Researcher: The target is a bacterial TusA family sulfurtransferase: MSDGTPKHDAEWDAGDMGCGDLVLELRLRLKDMAAGKVLKLRATDPGAPEDIPAWCGLTGHSLTHKQHPNYWIKRK

The starting nanobody, numbered sequentially, is: QVQLVESGGGLVQAGDSLRLSCAASGRTSSLSNMAWFRQAPGKEREFVAAILLRHGMLYYADSVRGRFTISKDNAKNTVNLRMNSLKSEDTAIYYCAARTRYYADGHFGADDFQYWGQGTQVTVSS

Here is the predicted structure of the unmutated complex.
Amino acid sequence: MSDGTPKHDAEWDAGDMGCGDLVLELRLRLKDMAAGKVLKLRATDPGAPEDIPAWCGLTGHSLTHKQHPNYWIKRK
Amino acid sequence: QVQLVESGGGLVQAGDSLRLSCAASGRTSSLSNMAWFRQAPGKEREFVAAILLRHGMLYYADSVRGRFTISKDNAKNTVNLRMNSLKSEDTAIYYCAARTRYYADGHFGADDFQYWGQGTQVTVSS
């Protein structure tokens, strides 16, 4: 598929959850996934475009695609 | 003991929308997730969508992704399947299913589910 969107295994809609709560809840949900599986996150918080890539870099999870408000995160 | 009752099935035309509901009763606090499966004539029951009740994580079969939405009402114990852009291929008996055992990786084989409703018929005509 040439649209750049990777396949994903699970979805979670965080809504406009603020950045602190967002990354905490994201960590908890990724912990429930096997390594290599992809979560499609919907995060409408205006900080998400900066916070999600930074958090992935810090934790080692892979942000395989982003298209705000959607983020595809591969569990390390 | 958990009882599941589906509602909302019916006859619709291709392109229409339909909303199924699954009401759960009994010892529902032990449930880990609820799911929708479907079975077309001559085919095996296939996974459609699931929601992990504690975390709200959603899973969809590829054939329905983008068209169907699973959600849980705040009133608890009720899970809905909103079906948009219905196709004749969506014709099937739709079953609500539930299980207590947690699986970390969205493992949705029919054999992994303990509780089943009686099913509701969805028929999509062209």

Modeller: All structures and outcomes here are computed predictions, not laboratory measurements.

Researcher: What does L to H at position 58 of the nanobody do?

Modeller: Computed binding goes down. L58, in CDR2, lies against E11 on a target strand, their backbones hydrogen bonded. With histidine there is no reliable pose, so perhaps a polar ring fits poorly here.

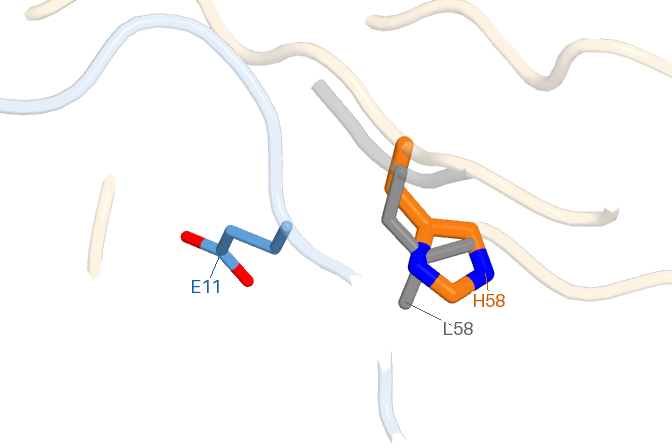
L to H at position 58 beside E11, with the old side chain gray, the new one orange and target residues blue. Only one of the repeated predictions is pictured each time, with dashes for its possible hydrogen bonds; the text counts only contacts that most of the models share.

Researcher: And G to Y at position 56 with Y to R at position 59?

Modeller: The pair is expected to hurt. G56 only grazes target E11 and W12, while Y59 rests on target D9 and A10. The candidate has no dependable placement, and either substitution could be responsible.

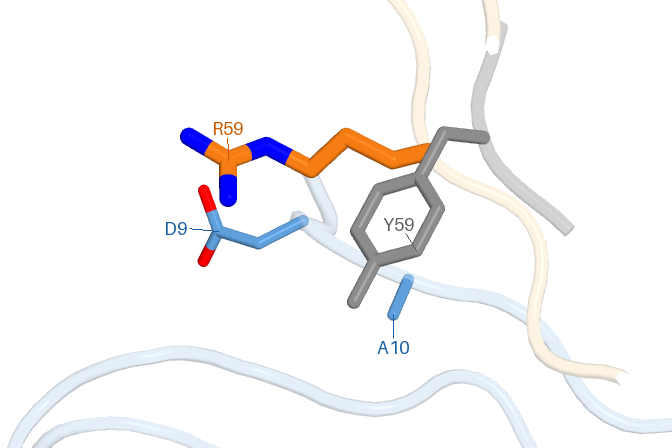
Y to R at position 59, with target D9 and A10.

Researcher: What about M to L at position 57?

Modeller: Predicted binding is greatly improved, making this the parent sequence. Leucine keeps methionine's contacts with target R29 and M33 but leaves L39. Nanobody L52, H55 and A104 gain contacts with target D32, L28 and M33 respectively, though Y102 and D105 each lose one. The shorter side chain may let the neighboring loops settle closer.

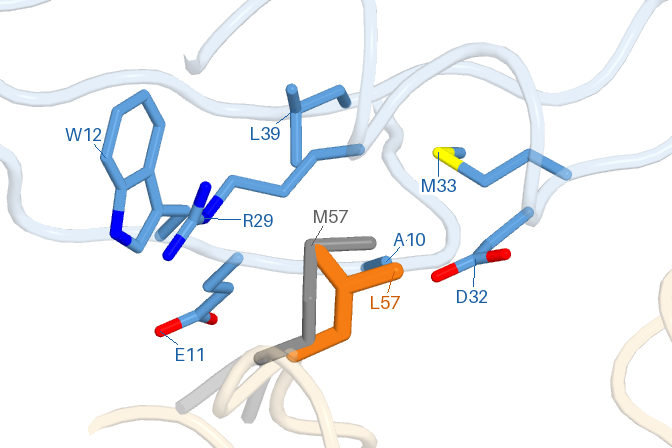
M to L at position 57, with target residues including R29, M33 and L39.

Researcher: In CDR3, how does A to I at position 104 fare?

Modeller: It is predicted to destabilize the complex severely. A104 touches target M33 and A34 and forms a backbone hydrogen bond with A34. Isoleucine leaves the pose uncertain; branching so near the backbone might disturb that pairing.

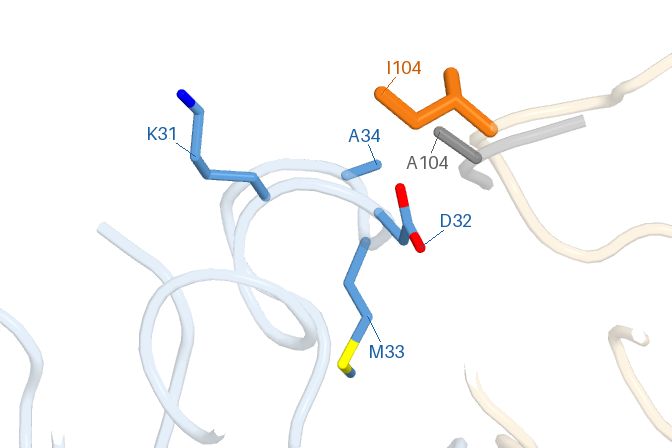
A to I at position 104, with target K31 through A34.

Researcher: Suppose we combine H to T at position 55 and G to W at position 106?

Modeller: Computed binding drops sharply. H55 sits on L28 and R29 of the target helix and hydrogen bonds to D32. Threonine holds only R29. G106 had no consistent contact, and tryptophan merely brushes D32, while nanobody A104 loses its backbone bond to target A34.

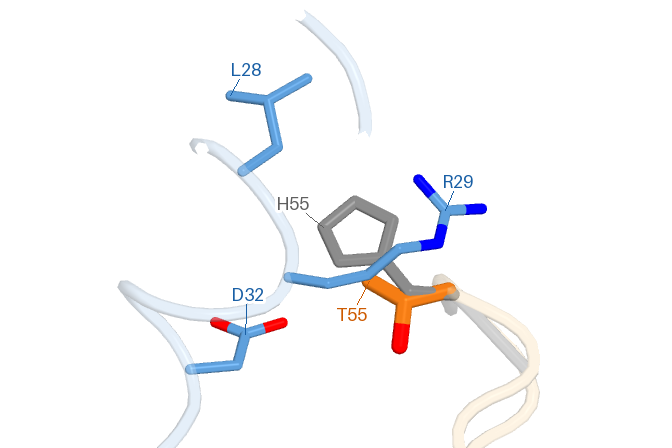
H to T at position 55, with target L28, R29 and D32.

Researcher: How about Y to W at position 59 with D to L at position 105?

Modeller: Together they are expected to hurt badly. Y59 covers target D9 and A10, and D105 skims target A34 and K37. No convincing pose remains to show which substitution matters.

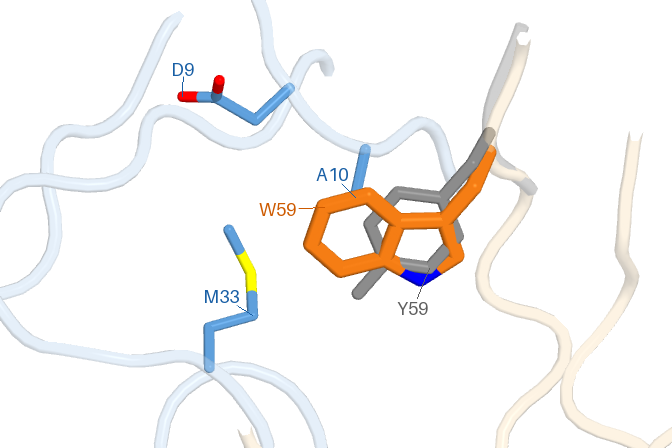
Y to W at position 59, with target D9, A10 and M33.

Researcher: And L to I at position 52 with L to H at position 58?

Modeller: Predicted binding is greatly reduced. The leucines contact target D32 and E11 respectively, and the candidate cannot be placed with confidence. H58 was already unfavorable alone, so isoleucine's share is unclear.

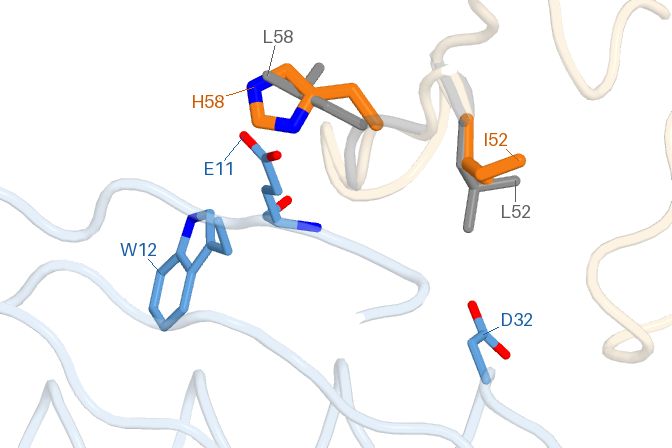
L to I at position 52 and L to H at position 58, with target E11, W12 and D32.

Researcher: What if Y to W at position 59 comes alone?

Modeller: Predicted binding is essentially unchanged, and the parent sequence stays. Tryptophan keeps target A10 but releases D9, while nanobody D105 gains a backbone hydrogen bond with target K37. This suggests the earlier pair suffered from L105, or from the combination.

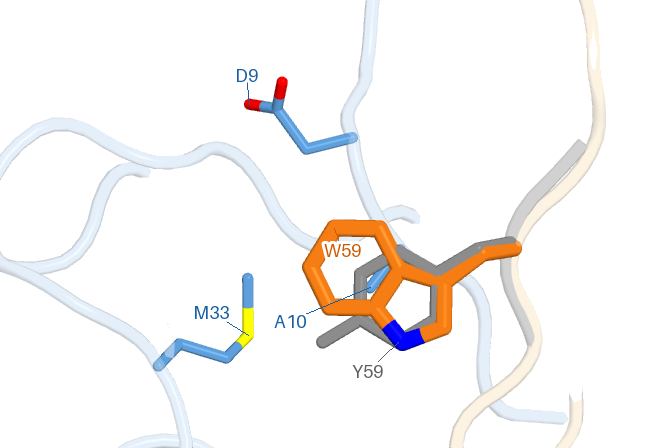
Y to W at position 59, near target D9, A10 and M33.

Researcher: And H to T at position 55 alone?

Modeller: It is predicted to impair binding. The backbone bond to target R29 survives, but the L28 and R29 packing and the D32 hydrogen bond disappear. Threonine is probably too short to span them. The decline is smaller than before, implying that W106 added harm.

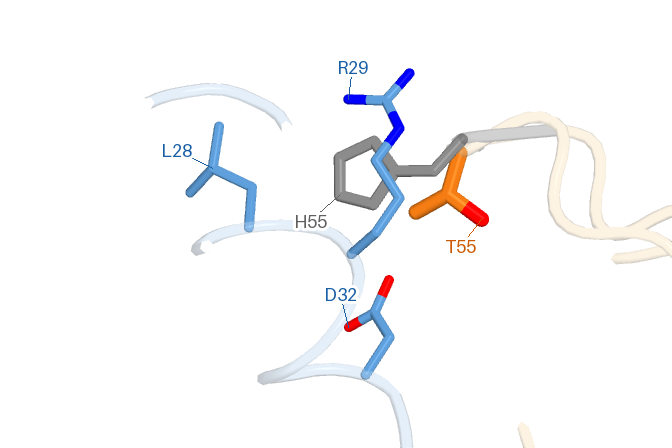
H to T at position 55, beside target L28, R29 and D32.

Researcher: What happens with H to S at position 55 and Y to R at position 102?

Modeller: Computed binding goes down. Serine likewise retains only the backbone bond to target R29. Y102 leans on target D32 and hydrogen bonds to its backbone, whereas arginine finds no lasting partner despite that nearby negative charge. Both losses may contribute.

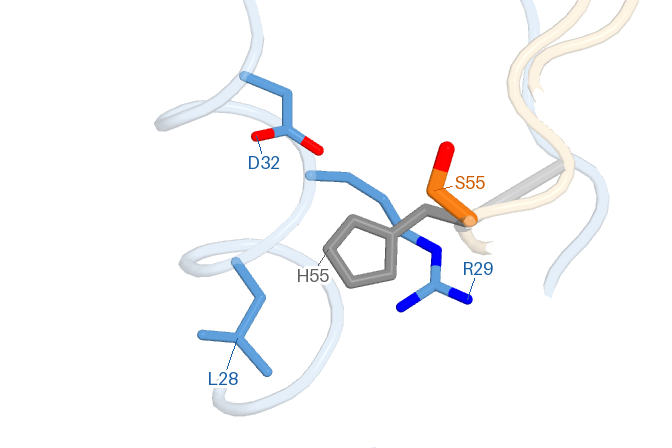
H to S at position 55, with target L28, R29 and D32.

Researcher: Take Y to W at position 59 with A to K at position 104.

Modeller: This is predicted to stabilize the complex, and both enter the parent sequence. Lysine preserves alanine's contacts with target M33 and A34, adds packing on D32 and hydrogen bonds to the K31 backbone. Its slender chain and terminal amine seem suited to this helix end. W59 again touches just A10 and was neutral alone, so lysine probably supplies the gain.

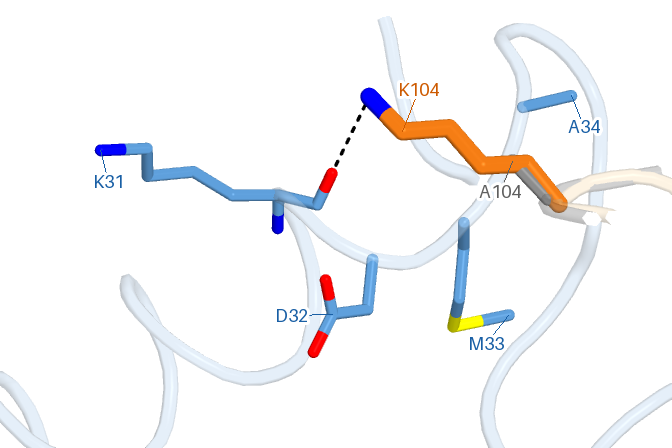
A to K at position 104, with target K31 through A34.

Researcher: What about R to Y at position 54 with W to Y at position 59?

Modeller: Predicted binding falls steeply. R54 forms a salt bridge with target D32, and uncharged tyrosine makes no stable contact. Y59 regains target D9, but nanobody R65 loses its salt bridge to target E11. Since the two rings at 59 were comparable earlier, losing R54 is the likelier cause.

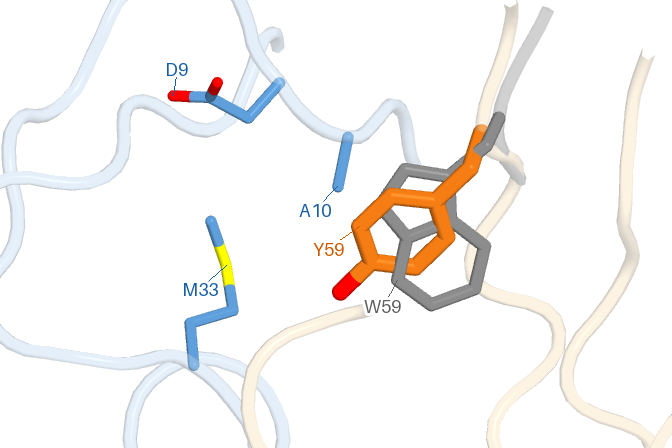
W to Y at position 59, with target D9, A10 and M33.

Researcher: And R to Y at position 54 with H to Y at position 55?

Modeller: They are expected to hurt considerably. The same two salt bridges vanish. Y55 lies against target R29 and D32 but lacks histidine's L28 contact and D32 hydrogen bond. Ring packing apparently cannot replace those polar interactions.

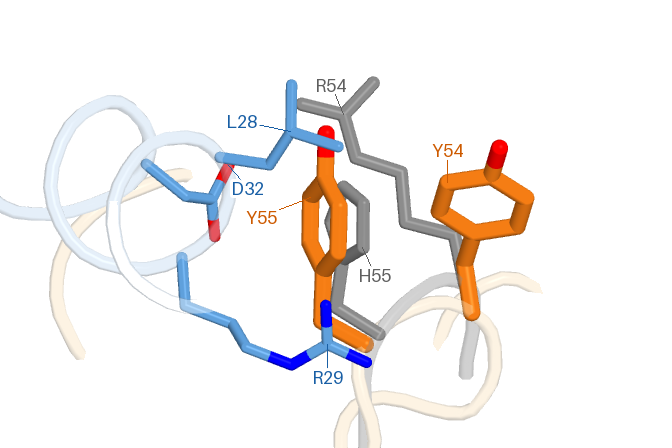
R to Y at position 54 and H to Y at position 55, with target L28, R29 and D32.

Researcher: How do L to F at position 52 and L to S at position 57 fare?

Modeller: Computed binding goes far down. L52 meets target D32, and L57 meets target R29 and M33. The new pose is unreliable: phenylalanine may crowd the interface, or serine may remove needed hydrophobic surface.

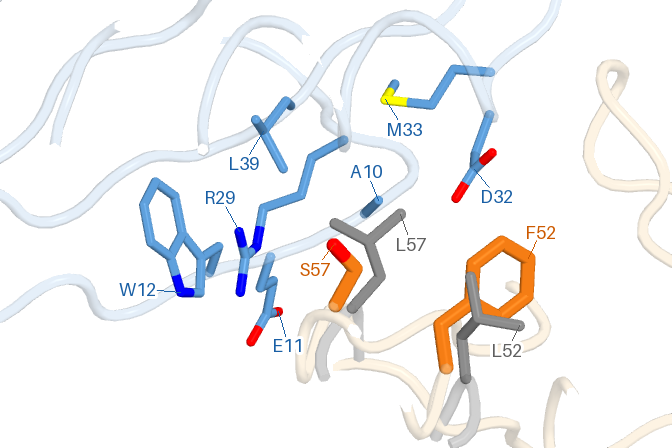
L to F at position 52 and L to S at position 57, with target residues including R29, D32 and M33.

Researcher: Consider L to T at position 58 with Y to V at position 102.

Modeller: The pair is predicted to impair binding. Threonine keeps the backbone pairing with target E11 and adds another hydrogen bond to that backbone. Valine, however, loses both of tyrosine's interactions with target D32, which plausibly outweighs the addition.

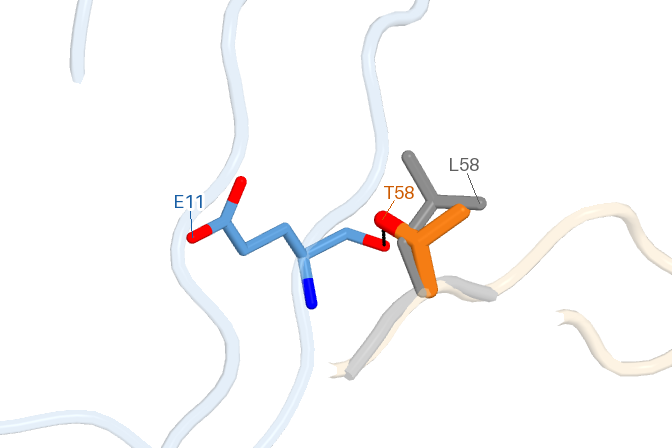
L to T at position 58, with target E11.

Researcher: And G to T at position 56 with L to V at position 58?

Modeller: Predicted binding is improved, and both are kept. Where glycine hardly reached the target, T56 makes a backbone hydrogen bond with R29 as H55 gives up its own. V58 maintains the pairing with target E11 and adds packing, while L57 shifts from target R29 to A10. Both new residues favor extended backbones, which may suit strand pairing, but their contributions cannot be separated.

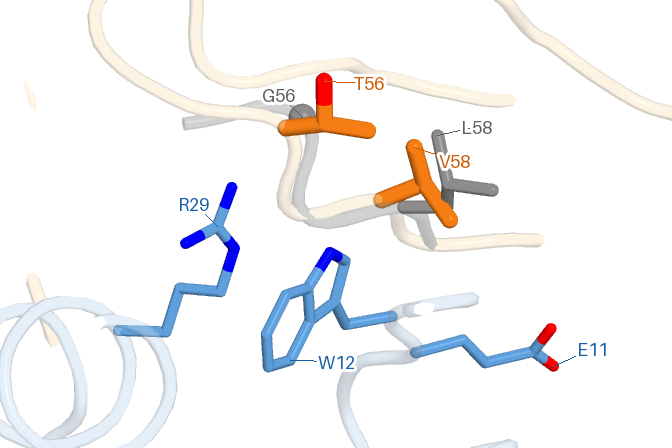
G to T at position 56 and L to V at position 58, with target E11, W12 and R29.

Researcher: Which design is best overall?

Modeller: That candidate, carrying T56, L57, V58, W59 and K104. Its modelled interface is confident, and its predicted binding is far better than at the start: QVQLVESGGGLVQAGDSLRLSCAASGRTSSLSNMAWFRQAPGKEREFVAAILLRHTLVWYADSVRGRFTISKDNAKNTVNLRMNSLKSEDTAIYYCAARTRYYKDGHFGADDFQYWGQGTQVTVSS

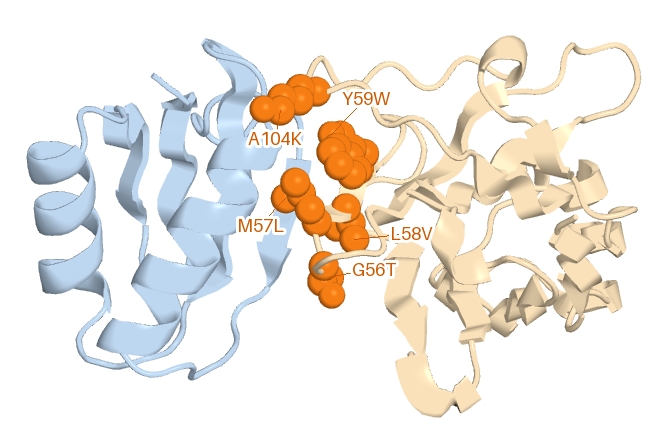
The final complex, with the target pale blue, the nanobody pale orange and substituted side chains as orange spheres.

Researcher: What does this target want from a binder?

Modeller: The predictions favor surrounding target D32 with nanobody R54 for charge, H55 and Y102 for rings that hydrogen bond, and L52 for packing. They favor leucine at 57 against target A10 and M33, and a long, unbranched lysine at 104 reaching the K31 backbone while pairing with A34.

Along the target strand, they favor T56 together with V58, whose backbone pairs with E11, and either tyrosine or tryptophan at 59 over A10. Framework Y60 and R65 also hold target E11, with R65 reaching H8.

They disfavor histidine at 58, isoleucine at 104 and threonine at 55. Replacing R54 or Y102, or introducing L105 or W106, also looks unfavorable, though that evidence comes only from paired substitutions.